The target is a bacterial GIY-YIG domain-containing protein: MWYVYVLISEMDGRRYIGCSGDLQRRMREHEDGMVASTRARRPLKLIHTEQFGSRIDAMKREKFFKTGKGREFLKLSGF

The starting nanobody, numbered sequentially like the target, is: QVQLQESGGGLVQPGGSLRLSCAASGTDEPIFVMGWYRQAPGKERELVASIVGDDWTQYAESVEGRFTISRDNVKNTLYLQMNSLKPEDTAMYYCRDLISGSWGQGTQVTVSS

Here is the predicted structure of the unmutated complex.
């Protein structure tokens, strides 16, 4: 199983979007400051997830969320 | 199709405790990514706590140290232990399966003297 996840930074109020095959480990890595891109932006809150059977489909969804249309979708969905 | 049912709400005095439950049905798989949300009258629904897997949890700053999210995989049930309750905790509380996007119907928590 592969997951697309959306974090919100309480430090700057901005989203972080990522993709992982081990969501629990990845959330712990973000919390522990092991992810350079989010280390300075902690605390982070998990606000949205989507599940996929393949890594490729999860990566496509991650890319969509990083587009203007993807950001609009997240905003309208309350994320 | 995951179906969620909350229970355990009620009226409690400030400083009191409540334990909310959220029973999941309609699936053979254990719940995995779950959250508790709340909505006070006239406010937007807000995240209170979430859990991923067995032991990764997060909390809203307003409840950290007072609330504990947990789950029981045998019963396929999510819990929220609420201690040191304050009037500002008054809200309708909802559980959510963050994978399916399903919501429960809610349980009311009212904290007043």
């Amino acid at each position: 199983m592969w997951y697309v996840y959306v974090l919100i930074s309480e430090m700057d109020g901005r989203r972080y979007i990522g993709c992982s095959g081990d969501l629990q480990r990845r959330m712990r890595e973000h919390e522990d400051g092991m992810v350079a891109s989010t280390r300075a932006r902690r605390p982070l809150k998990l606000i949205h997830t989507e599940q996929f059977g393949s890594r490729i489909d999860a990566m496509k969804r991650e890319k969509f969320f990083k587009t203007g249309k993807g950001r609009e979708f997240l905003k309208l969905s309350g994320f | 199709q995951v179906q969620l049912q909350e229970s355990g709400g009620g009226l409690v005095q400030p400083g009191g405790s409540l334990r909310l439950s959220c029973a999941a049905s309609g699936t053979d798989e254990p719940i995995f990514v779950m959250g508790w949300y709340r909505q006070a009258p006239g406010k937007e629904r807000e995240l209170v706590a979430s859990i991923v897997g067995d032991d990764w949890t997060q909390y809203a700053e307003s409840v950290e140290g007072r609330f504990t999210i947990s789950r029981d995989n045998v019963k396929n049930t999510l819990y929220l232990q609420m201690n040191s309750l304050k009037p500002e905790d008054t809200a309708m509380y909802y559980c959510r399966d963050l994978i399916s996007g399903s919501w429960g119907q809610g349980t009311q928590v009212t904290v007043s003297s």

All structures and binding effects described here are computed rather than measured.

## Round 1: CDR2 positions 55, 56 and 58

Bearing D55->T/W56->Y/Q58->I, the binder is predicted to bind less strongly. In the starting design, D55 forms a salt bridge with target R28 and a hydrogen bond with Q24. W56 lies against target M27, R28 and L46 and hydrogen-bonds to E31 and the M27 backbone. Q58 rests on target K45 and L46, bonding to the latter's backbone. The variant has no reliable pose, so the loss cannot be traced to one mutation.

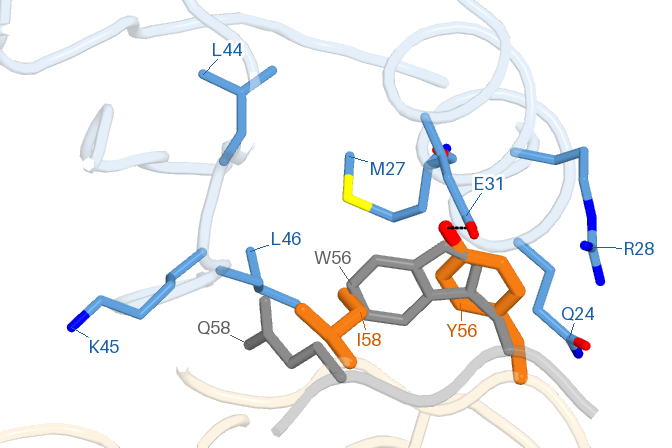
W56->Y and Q58->I near target M27, R28, E31 and L46, with old side chains gray, new ones orange and target residues blue. Only one of the repeated predictions is pictured each time, with dashes for its possible hydrogen bonds; the text counts only contacts that most of the models share.

## Round 2: CDR2 position 52

Checked in silico, V52->T looks like a downgrade. V52 sits against target helix residues L23 and Q24, while the variant cannot be placed with confidence. Threonine keeps valine's shape but trades a methyl for a hydroxyl, which probably suits this nonpolar contact poorly.

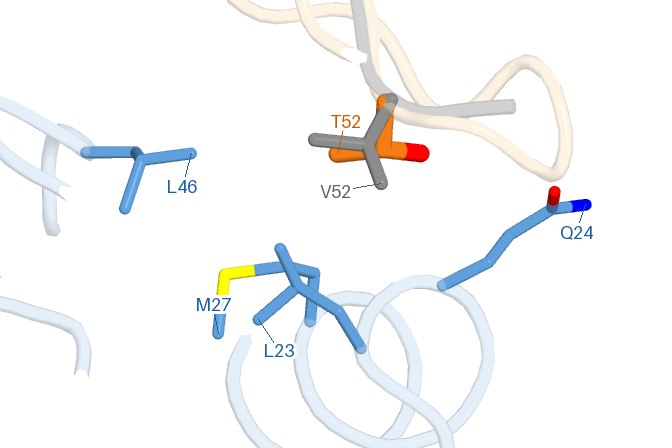
V52->T laid onto the earlier pose, with target L23, Q24, M27 and L46.

## Round 3: CDR2 position 55

With D55->T applied, predicted binding is about maintained. Threonine keeps the hydrogen bond to target Q24 and gives up the salt bridge to R28, so that charge pair seems dispensable. The starting design remains the running best.

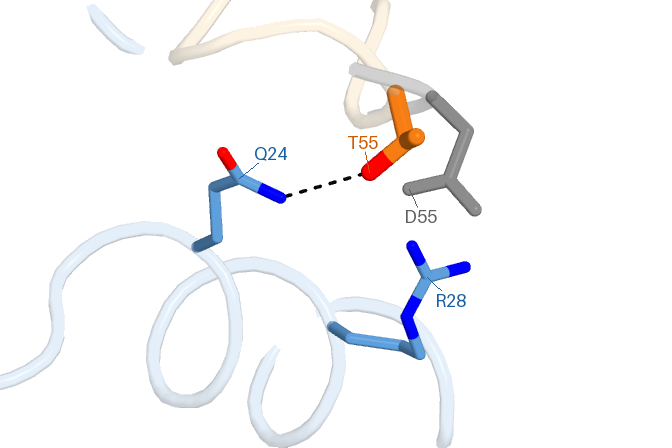
D55->T beside target Q24 and R28.

## Round 4: Positions 52 and 96

Carrying V52->S/R96->E, the binder is expected to bind more weakly, and its pose is uncertain. Serine offers less nonpolar surface to target L23, echoing round 2. However, the charge reversal in CDR3 also replaces an arginine that leans on target F79, and either change could be responsible.

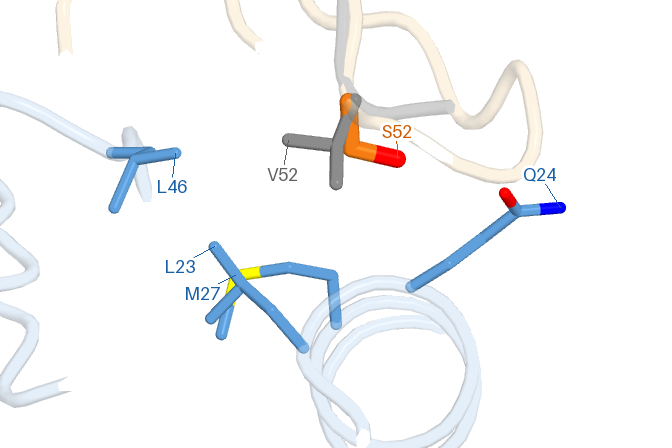
V52->S laid onto the earlier pose, with target L23, Q24, M27 and L46.

## Round 5: CDR1 position 28

In silico, D28->T looks like a wash and is not kept. Neither side chain makes a lasting contact with the target, which likely explains the indifference.

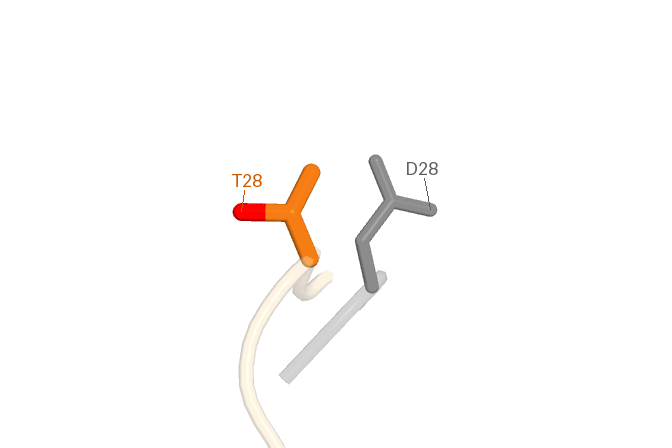
D28->T, with no target residue close enough to draw.

## Round 6: CDR1 position 32

With F32->H, modelled binding is roughly unchanged, and the mutation is not kept. F32 packs against Y3 on a target strand. The more polar histidine yields no dependable pose, so whether it preserves that contact is unclear.

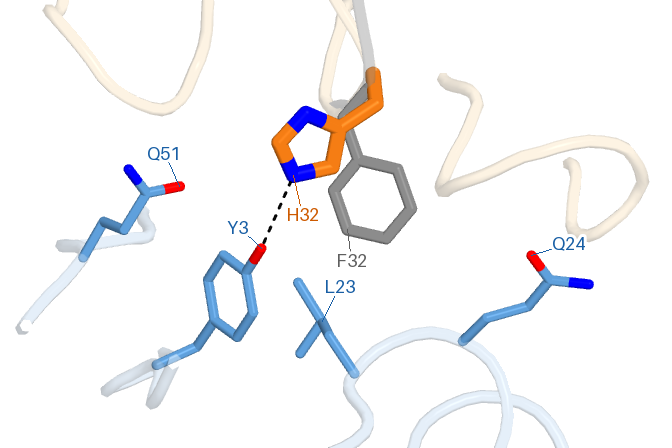
F32->H with target Y3, L23, Q24 and Q51.

## Round 7: CDR2 positions 53 and 55

Bearing G53->Q/D55->Y, the binder has lower predicted affinity. G53 only grazes target Q24, while D55 engages Q24 and R28. Two larger side chains may crowd the target helix, but no convincing pose emerges to show this or to separate their effects.

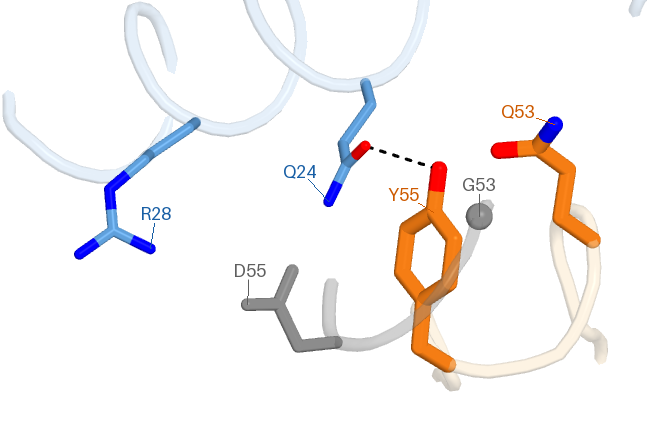
G53->Q and D55->Y near target Q24 and R28.

## Round 8: CDR3 position 99

By computation, I99->V comes out about even. Isoleucine touches target Y3 and Q51, whereas the shorter valine reaches only Q51. Contact with Y3 from this position apparently adds little, and the starting design stays the running best.

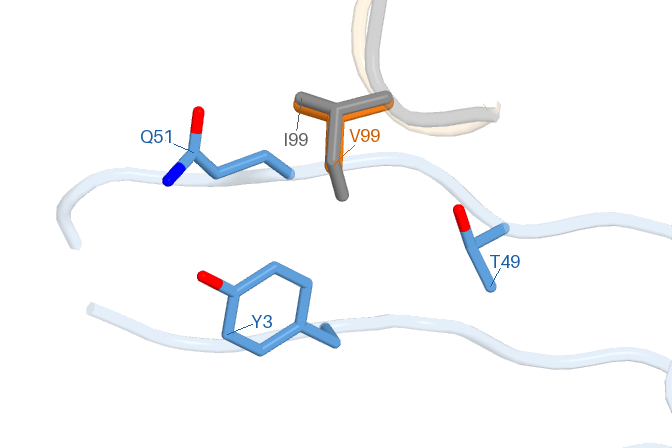
I99->V with target Y3, T49 and Q51.

## Round 9: CDR3 positions 98 to 100

With L98->E/I99->G/S100->R applied, predicted binding is enhanced, making this the running best. E98 retains leucine's backbone hydrogen bond to target T49. G99 replaces side-chain packing with a backbone-to-backbone hydrogen bond to target Q51, and R100 lies against Q51, where serine had no steady partner.

Elsewhere, binder V33 gains contact with target Y3, while W56 loses its bond to the M27 backbone and Q58 its packing on K45. Glycine's flexibility may help the loop meet the target strand, though this round cannot divide the credit.

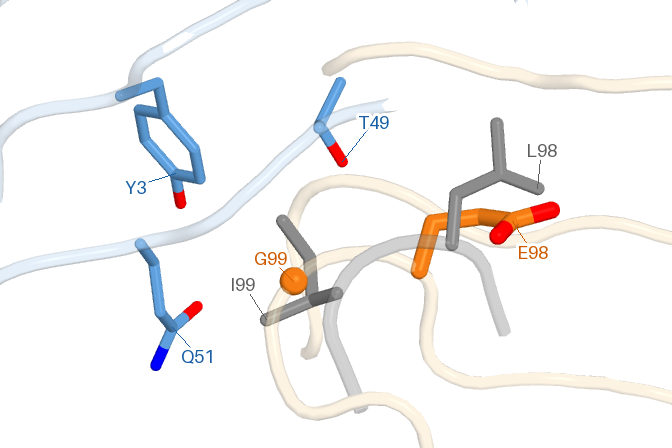
L98->E and I99->G with target Y3, T49 and Q51.

## Round 10: Positions 56 and 99

Carrying W56->K/G99->Y, the binder is predicted to bind far less strongly, with no trustworthy pose. Lysine lacks the broad ring that covers target M27, R28 and L46, and brings a positive charge near R28. Tyrosine adds bulk where glycine bonds to the target Q51 backbone. Either could account for the drop.

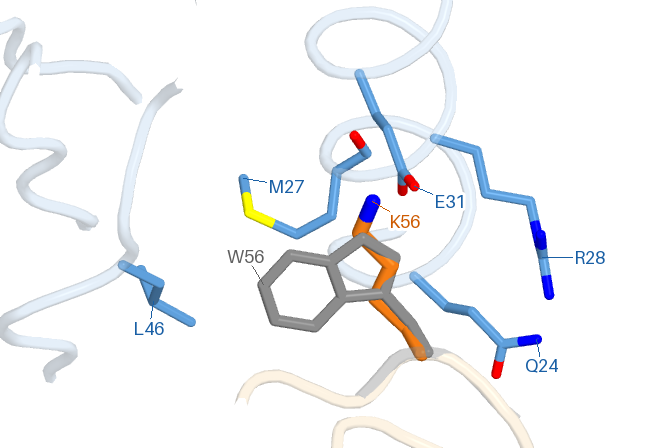
W56->K laid onto the earlier pose, with target Q24, M27, R28, E31 and L46.

## Round 11: Positions 32 and 99

Checked in silico, F32->L/G99->T looks like an upgrade and becomes the running best. Leucine packs against target Y3 and L23, as phenylalanine does in the previous best. T99 exchanges the backbone bond for packing against target Y3 and Q51. The binder also loses the contacts of V33 with target Y3, E98 with T49 and R100 with Q51, so the contacts offer no clear reason for the gain.

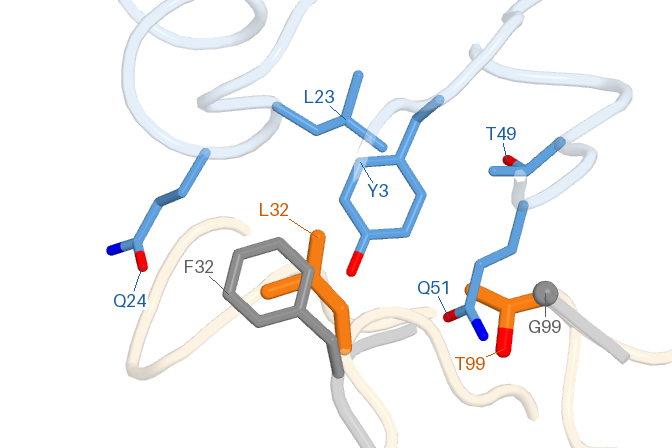
F32->L and G99->T with target Y3, L23, T49 and Q51.

## Round 12: Positions 29 and 98

With E29->R/E98->L, computed binding is sharply reduced. In CDR1, R29 merely brushes target M1 and Q51, much as glutamate brushes M1. L98 actually restores the backbone bond to target T49. The contacts do not explain the loss; removing two negative charges and adding a positive one may matter.

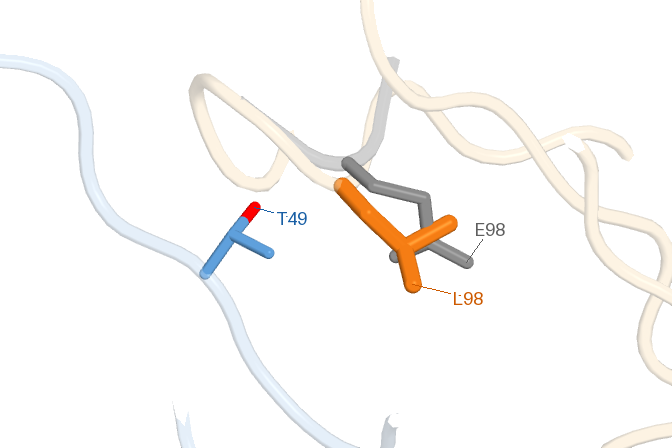
E98->L beside target T49.

## Round 13: CDR3 position 99

Bearing T99->G, the binder is predicted to bind more strongly and becomes the running best. The backbone bond to target Q51 returns, along with E98's bond to T49 and R100's packing on Q51, although L32 loses touch with L23. A close backbone approach seems worth more here than threonine's packing.

This design differs from that of round 9 only by F32->L, which therefore contributes a predicted gain of its own. Perhaps leucine fits more easily beside target Y3.

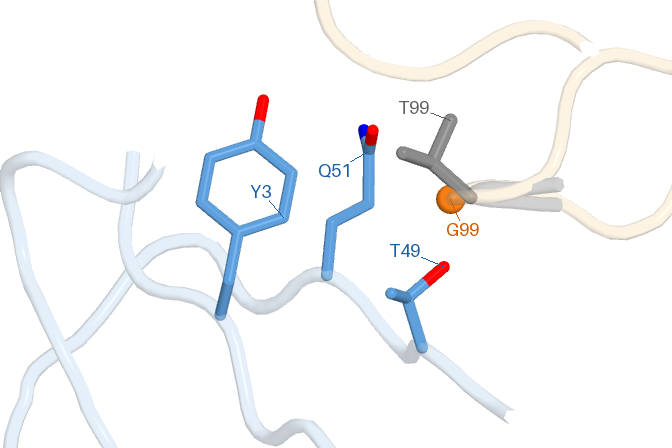
T99->G with target Y3, T49 and Q51.

## Round 14: Positions 53 and 99

In silico, G53->R/G99->L looks like a major downgrade. The binder adopts a different pose: R53 leaves target Q24 to hydrogen-bond with the backbone of S77 and G78 and rest on F79. L99 abandons target Q51 for M27 and L46. Added bulk at either glycine may disfavor the original arrangement, and the new contacts evidently do not compensate.

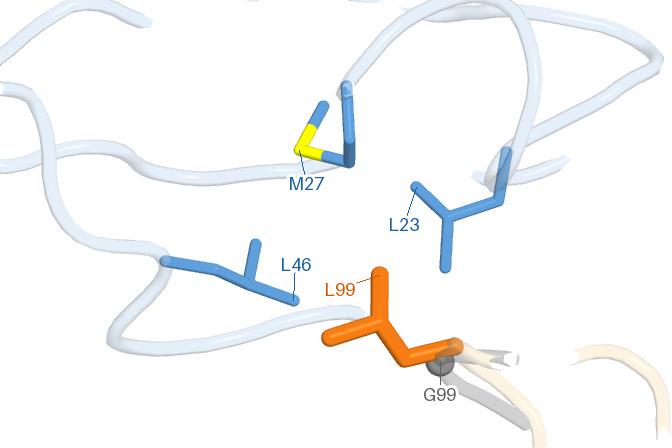
G99->L with the old binder laid onto the new pose, beside target L23, M27 and L46.

## Round 15: CDR2 position 55

With D55->T applied, modelled binding is enhanced, and the mutation joins the running best. Threonine only skims target Q24 and R28, giving up both the hydrogen bond and the salt bridge, and E98 loses its bond to target T49. These losses do not explain the gain. The same mutation is neutral in round 3, so its value appears to depend on the rest of the binder.

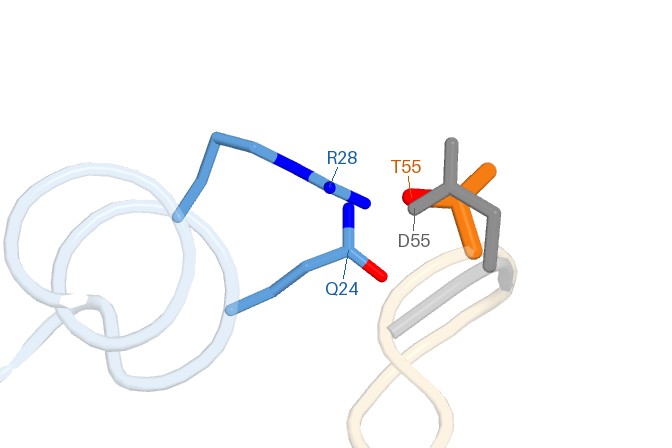
D55->T beside target Q24 and R28.

## Round 16: CDR2 position 52

Bearing V52->L, the binder is expected to bind much less strongly. Leucine touches the same target residues as valine: L23, Q24 and M27. Binder L32 regains target L23, but D54 loses its backbone bond to Q24 and W56 its packing on R28. The larger side chain probably pushes CDR2 away from the helix.

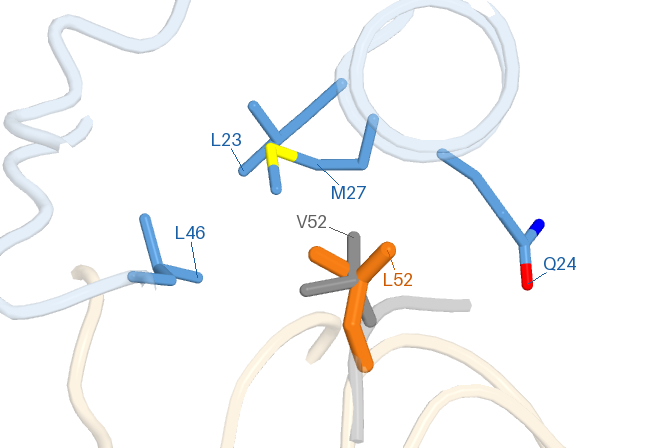
V52->L with target L23, Q24, M27 and L46.

## What the predictions favor

The best design overall comes from round 15 and carries F32->L/D55->T/L98->E/I99->G/S100->R. It has a confidently modelled interface and far better predicted binding than the start.

Its sequence is: QVQLQESGGGLVQPGGSLRLSCAASGTDEPILVMGWYRQAPGKERELVASIVGDTWTQYAESVEGRFTISRDNVKNTLYLQMNSLKPEDTAMYYCRDEGRGSWGQGTQVTVSS

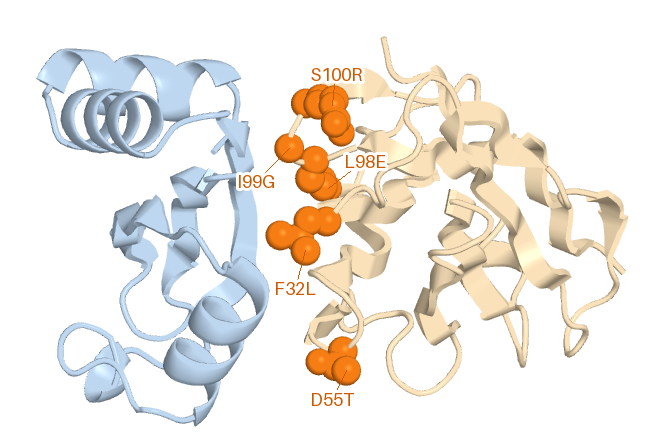
The final complex, with the target pale blue, the binder pale orange and side chains that differ from the start as orange spheres.

At the target helix, the predictions favor a compact, nonpolar valine at binder position 52, against L23, Q24 and M27. Beside it, W56 covers target M27, R28 and L46 and bonds to E31; it is worth keeping, though only ever replaced alongside other mutations. Binder D54, Q58 and Y59 add hydrogen bonds to target Q24, L46 and K45, each involving a backbone. Threonine serves at 55, with no salt bridge needed.

At the target strands, the predictions favor leucine at 32 against Y3, with V33 on T49, and glycine at 99 for a backbone bond to Q51. E98 and R100 accompany that glycine, with R100 resting on target Q51, but their separate contributions are untested.

The clearest changes to avoid are polar or larger residues at 52. Bulk at 53, large rings at 99 and the pairing E29->R/E98->L are also suspect, although the evidence comes only from combined mutations.